# A nanobody against a KTSC domain-containing protein

The target is a KTSC domain-containing protein from *Dawidia soli*, possibly a single domain of a longer chain.

Target sequence: MDRYKNLQGNSGITSYSIERDSIIVAFKGGHTYKYNHAITGKEHVQNMKTLAREGRGLSTYISRYVKDLYAEQVS

Its binding site combines a helical surface, including L51, Y61, R64 and Y65, with loops bearing Q8, N10 and R56. The binder is a 120-residue nanobody, numbered sequentially rather than by an antibody convention.

Starting sequence: QVQLQESGGGLVQPGGSLRLSCAASGSIDDDWLMGWYRQAPGKQREQVATIIGETVPIYADSVKGRFTISRDNAKNTVYLQMNSLKPEDTAVYYCNAERPVSRGRVYESWGQGTQVTVSS

Structure prediction before any mutation:
């Protein structure tokens, strides 16, 4: 898991992990979700990977466009 | 405080192109989400294109492949390149800037709008 830079300073996201067809996102409070091409969609996963690397906008993107379309809750 | 000034609207024929600009003044940085919305008469304002984070564009399905949003942070300016324009693209185009503040709240600023008319 890579630390989310949180450059905006107000994200609930702490870390992420990038895989070929998915991204895993960990939130404050210990909840972790996997988003993949099959359930979430390829375009969403690609955008989420880019935002995770940039360190800003990821939680906004999830809340506005992805919402609860995760493939599984890992923890 | 952020103020937004749109420019570049006008009258074009179907198939034509326009480039809209939105210059931001005040204390704006990479934390602001910037984008374009449009409103046709009698319709609700709808998202056209937004830049999320630094580089991630989001487009309405009706404009994908025809419109390109870009951002120049050095100039605090967002551009909308509109190609292959159709009569249904006719609307007032508004620049929007949003800054997340807390608990899902955002501080918003809107430009005055610039008219785009696509007609033969």

Initially, CDR1 meets the target loops, CDR2 lies against the helices, and CDR3 reaches target N10 and R64. All structures and outcomes here come from computation, and no affinity has been measured. Replacements always refer to the binder.

## The loops around target Q8 and R56

Design 1 combines D31→E in CDR1 with P100→V in CDR3 and is predicted to be neutral, so the starting sequence stays. D31 contacts target Q8 and forms a salt bridge with target R56, whereas the longer glutamate hydrogen-bonds to target Y4, S11 and the backbone of G57 through T60. Valine exchanges proline's backbone bond to target N10 for packing against T60 and S63. Gains and losses apparently balance.

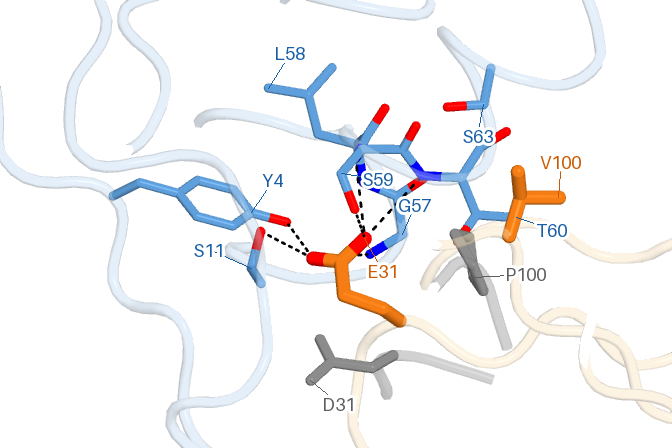
D31→E and P100→V near target Y4, S11, T60 and S63, with old side chains in gray overlaid on the new pose, new ones in orange and target residues in blue. The close-ups each come from a single predicted structure, whose polar contacts are dashed; only those that persist from model to model count as bonds in the text.

With E54→G in CDR2 and R105→E in CDR3, design 2 ranks worse. Binder E54 lies beside target E54 but also pairs with target R56, a salt bridge glycine cannot make. R105 has no persistent contact to lose. The variant cannot be placed reliably, so the cause remains uncertain.

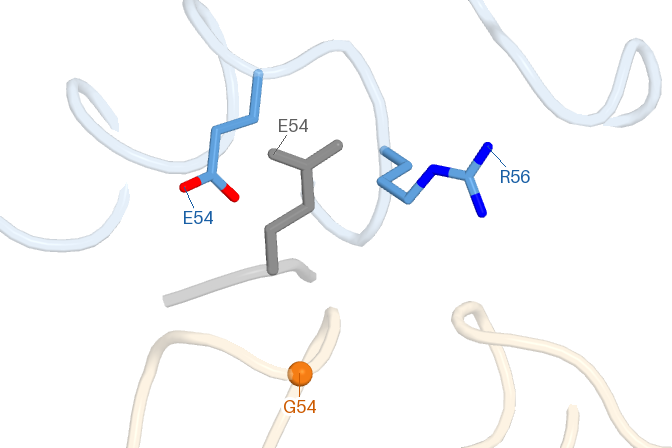
Binder E54→G beside target E54 and R56.

## The helical face and its bordering loops

Design 3 introduces I58→Y in CDR2 and E98→N in CDR3. Predicted affinity rises, making it the best design so far. Isoleucine rests against target Y61 and Y65, while the larger tyrosine reaches target E43 and H44 and retains Y65. Asparagine gives up the salt bridge to target R64 and only grazes T60. The pose also shifts, with binder D31 exchanging its target R56 salt bridge for hydrogen bonds to G57 and T60. The benefit may therefore reflect the whole rearrangement.

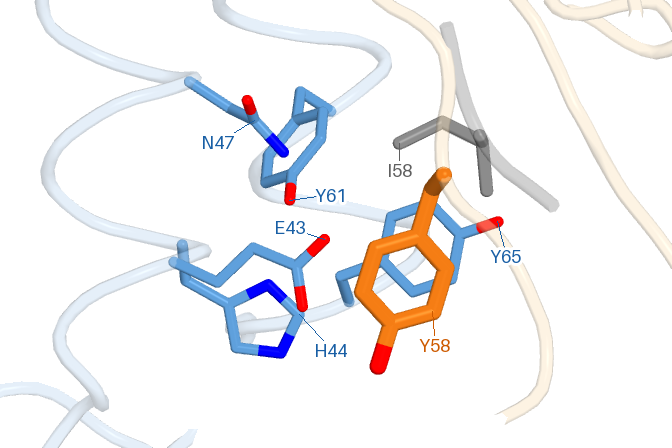
I58→Y among target E43, H44, Y61 and Y65.

Adding D31→S, R99→Y and P100→V in design 4 is predicted to diminish binding. Serine hydrogen-bonds to target Q8 but lacks aspartate's bonds to G57 and T60. Tyrosine engages target Q8 and N10, where arginine makes little contact, and valine adds backbone bonds to target S59 and T60. Meanwhile, binder I52 loses its packing against target T60. The new contacts seem not to repay those lost.

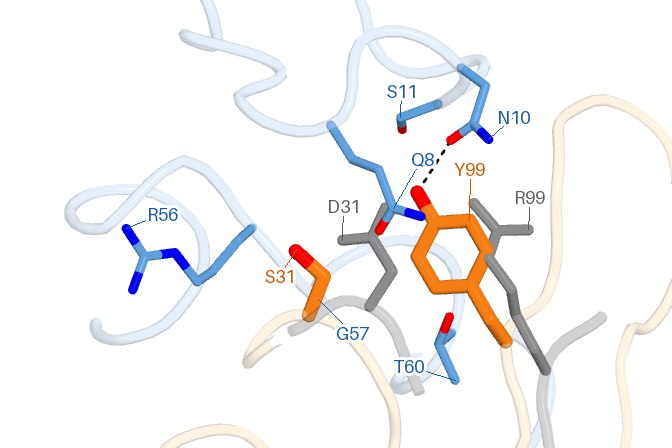
D31→S and R99→Y near target Q8, N10, R56 and T60.

Design 5 carries D30→L, T50→W and P100→Y, which together are predicted to destabilize the complex greatly. In the parent, D30 pairs with target R56, binder T50 hydrogen-bonds to target Y65, and P100 sits against target T60 and S63. Removing a charge while adding two bulky rings could disturb all three areas, but no dependable pose emerges to show how.

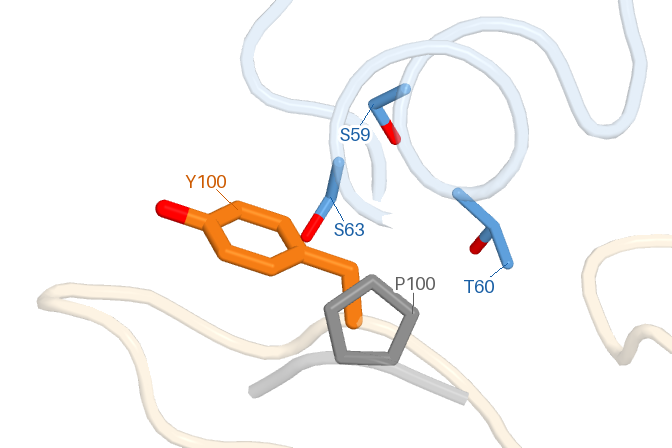
P100→Y beside target S59, T60 and S63.

The pairing of D30→L with V106→L in CDR3, design 6, is predicted to be deleterious. Leucine 30 still lies against target R56 but cannot form aspartate's salt bridge, and neither residue at 106 touches the target consistently. Losing the charge pair is a plausible cost in this setting.

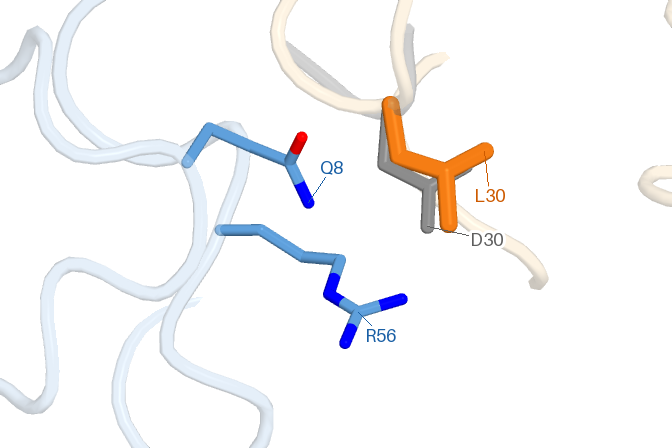
D30→L near target Q8 and R56.

For design 7, with D30→N, L33→I and P100→L, predicted affinity falls steeply. Asparagine removes the charge facing target R56, isoleucine reshapes a side chain that rests on target R64 and Y65, and leucine replaces the rigid proline beside target T60 and S63. With the binding mode unresolved, these effects cannot be separated.

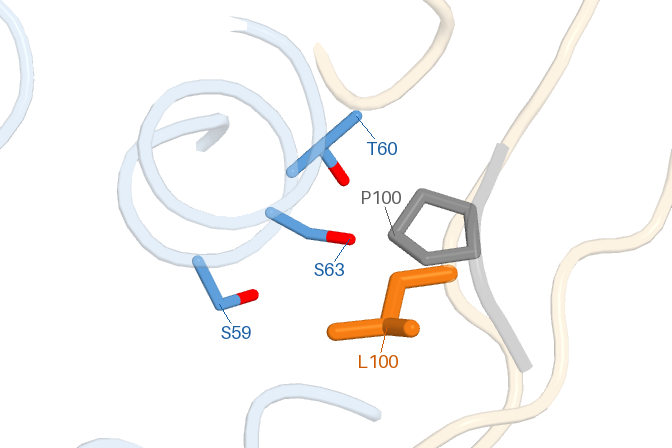
P100→L next to target S59, T60 and S63.

## CDR3 and the patch at target T60, S63 and R64

Design 8 brings together D29→Q, S102→E and V106→L. It is predicted to stabilize the complex and becomes the best design so far. Glutamine 29 touches target Q8 more lightly than aspartate, and position 102 remains without a lasting contact. Unlike the shorter valine, leucine 106 now packs against target T60, S63 and R64 as binder P100 withdraws. The backbone of binder G104 bonds to target S63, and binder D31 gains a bond to target N10 while losing that to G57. Because the same leucine makes no steady contact in design 6, its fit probably depends on the accompanying replacements.

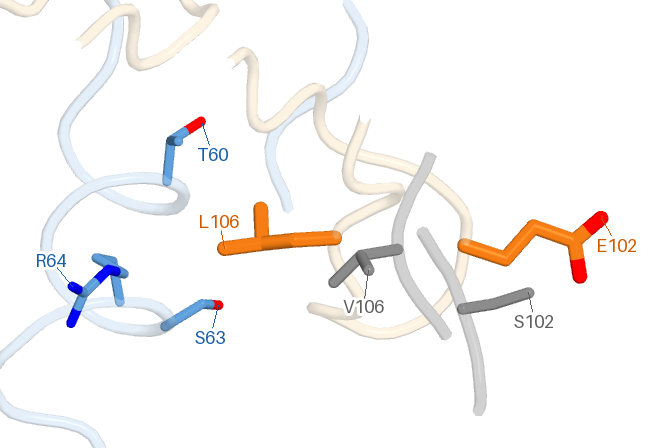
V106→L and S102→E, shown with target T60, S63 and R64.

L33→N, T55→D and L106→F give design 9, which ranks far worse. The two parental leucines flank target R64, and T55 hydrogen-bonds to target E54 and R56. The variant has no trustworthy pose. Chemically, asparagine offers less nonpolar surface, aspartate could repel target E54, and phenylalanine may be too broad for the patch.

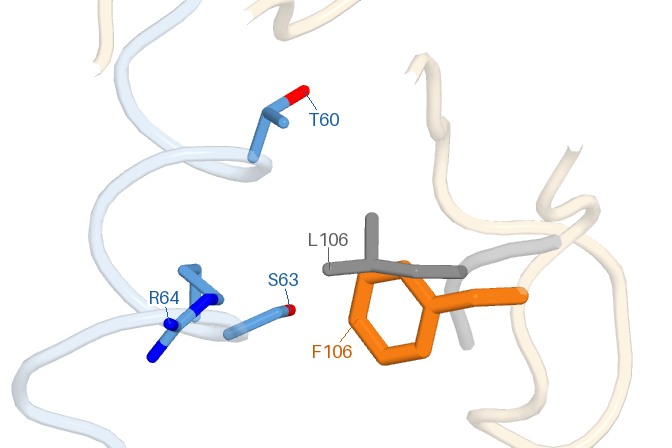
L106→F near target T60, S63 and R64, with the variant superimposed on the earlier pose.

## CDR2 and its neighbors along the target helices

In design 10, I52→V, E54→Q and Y58→E are predicted to diminish binding sharply. I52 nestles against target L51, G57 and T60, binder E54 by now only brushes target R56, and Y58 covers target E43, H44 and Y65. Valine might underfill its space, and glutamate 58 would bring negative charge toward target E43, although the placement is too uncertain to confirm either idea.

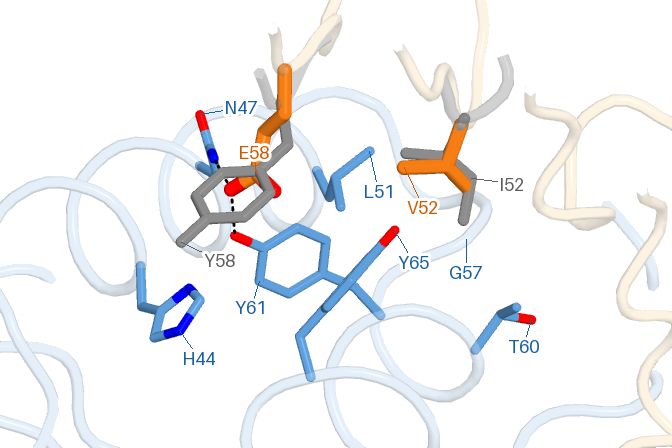
Y58→E and I52→V with target H44, L51, Y61 and Y65.

Design 11 contains I52→Y, G104→A and L106→F, and its predicted affinity drops markedly. Each replacement enlarges a contacting residue: I52 against target L51, G104 bonded to target S63, and L106 against target T60, S63 and R64. Crowding or a strained CDR3 backbone is plausible, but no credible pose is available to check.

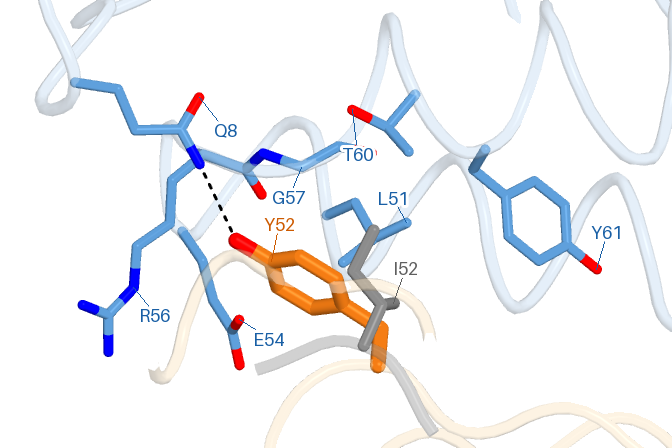
I52→Y amid target L51, G57, T60 and Y61.

The CDR2 replacements E54→Y and P57→S in design 12 are predicted to be strongly deleterious, and the binder finds no well-defined position. The original residues merely skim target R56 and N47, respectively, so direct contacts do not explain the size of the loss. Proline may help hold the loop in shape.

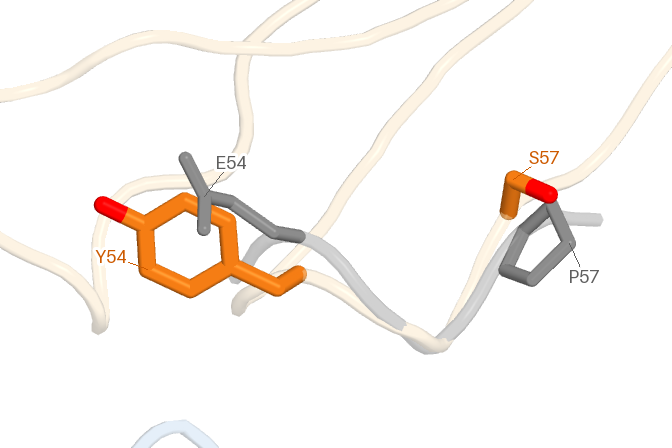
Binder E54→Y and P57→S, with no target residue near enough to be shown.

Design 13, bearing T50→W, T55→S and Y58→G, ranks much worse. Tryptophan packs against target Y65 in place of threonine's hydrogen bond, serine keeps the bond to target E54 but not R56, and glycine abandons tyrosine's contacts. In the framework, Q47 loses its bond to target R64 and K64 its salt bridge to target E43. Binder D30 regains a salt bridge to target R56, apparently too little to offset the losses along the helices.

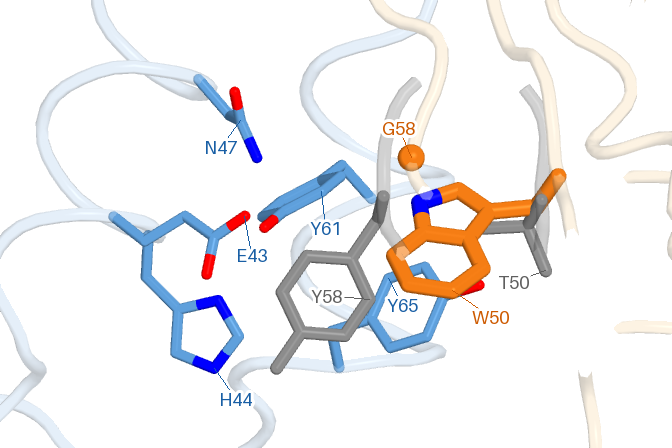
Y58→G and T50→W near target E43, H44, Y61 and Y65.

With D30→L, Y58→I and R99→V, design 14 is predicted to boost binding greatly and becomes the best design so far. The restored isoleucine packs against target Y61 in place of tyrosine's contacts with E43, H44 and Y65. Position 99 has no stable contact before or after. Binder Q29 gains a hydrogen bond to target Q8 and binder E54 a backbone bond to target E54, although the two acids draw close and T55 loses its bond to target R56.

Leucine 30, like the aspartate it replaces, packs against target R56. That aspartate has no salt bridge in design 8, which may explain why leucine is more acceptable here than in design 6. No replacement is isolated, so the gain belongs to the combination.

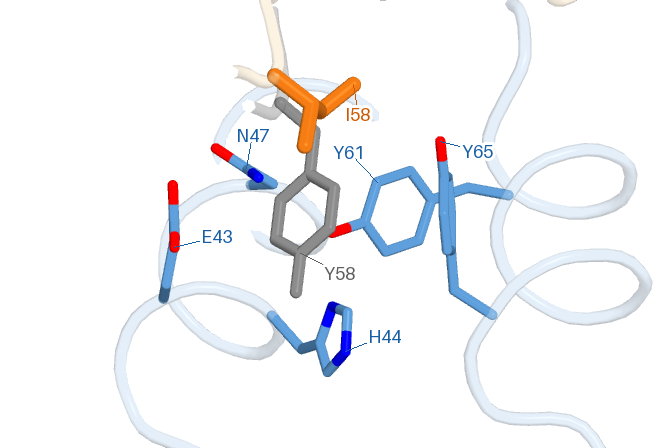
Y58→I alongside target E43, H44, Y61 and Y65.

Design 15 makes the replacements G53→M and L106→H and is predicted to destabilize the complex severely. Methionine packs against target L51, E54 and R56, which glycine scarcely touches. Histidine hydrogen-bonds to target T60 but loses leucine's contact with R64. The hydrogen bonds from binder Q29 and E54 also vanish, suggesting that added bulk at 53 may displace neighboring contacts.

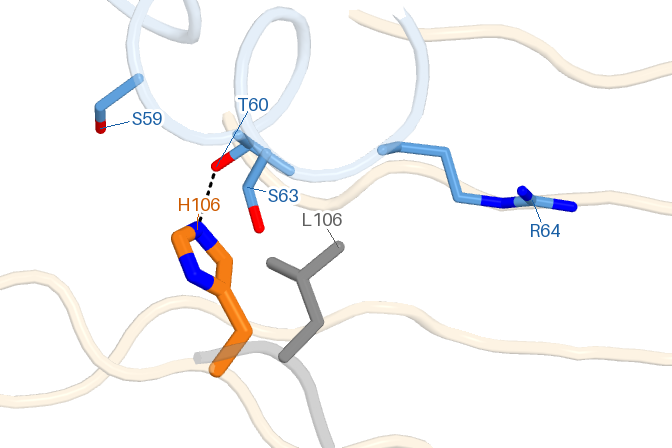
L106→H beside target S59, T60, S63 and R64.

Under E54→Y, V56→I and N98→I, design 16 shows a large fall in predicted affinity. Tyrosine keeps the backbone bond to target E54 but forfeits the salt bridge to R56. Isoleucine 56 meets the same target N47, T50 and L51 as valine, and isoleucine 98 packs against target R64, which asparagine only grazes. Binder T55 loses both bonds to target E54, and binder D31 its bond to target N10. Extra nonpolar surface seems a poor substitute for this polar network.

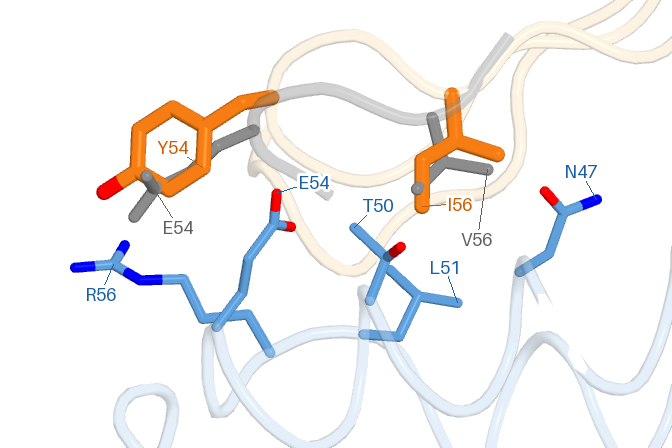
Binder V56→I and E54→Y near target N47, T50, L51, E54 and R56.

## The interface as a whole

Design 14 is the best overall, ranking far above the start with a confidently modelled interface. It carries D29→Q, D30→L, E98→N, R99→V, S102→E and V106→L, with position 58 back at isoleucine.

Final sequence: QVQLQESGGGLVQPGGSLRLSCAASGSIQLDWLMGWYRQAPGKQREQVATIIGETVPIYADSVKGRFTISRDNAKNTVYLQMNSLKPEDTAVYYCNANVPVERGRLYESWGQGTQVTVSS

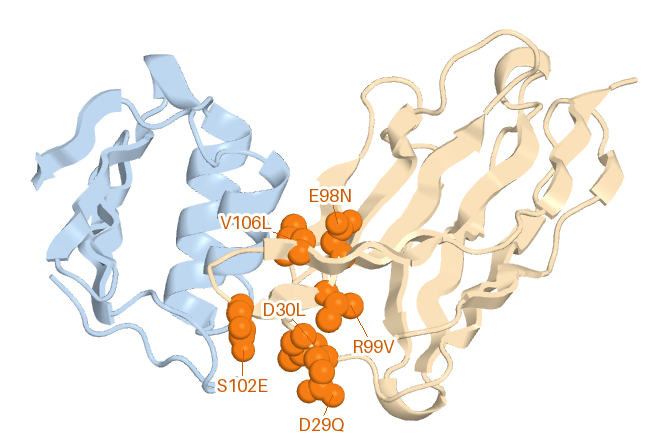
The whole final complex, with the target in pale blue, the binder in pale orange and side chains that differ from the start as orange spheres.

The predictions favor medium-sized aliphatic side chains against the target helices: binder I52 and V56 around target L51, I58 on Y61, L33 on R64 and Y65, and L106 on T60, S63 and R64. Tyrosine is also accommodated at 58, and leucine at 30 can rest against target R56, depending on context.

Polar groups complete the modelled interface. Binder Q29 and D31 bond to target Q8, N10 and T60, while binder E54 and T55 engage target R56 and E54. Binder Y37, Q47 and T50 supply hydrogen bonds to target R64 and Y65, and binder K64 pairs with target E43.

Since every design changes several residues, the cautions are provisional. The predictions favor keeping glycine at binder positions 53 and 104 and glutamate at 54, and avoiding aromatic rings at 50, 52 and 106, glycine or glutamate at 58, and any added packing that costs the surrounding hydrogen bonds.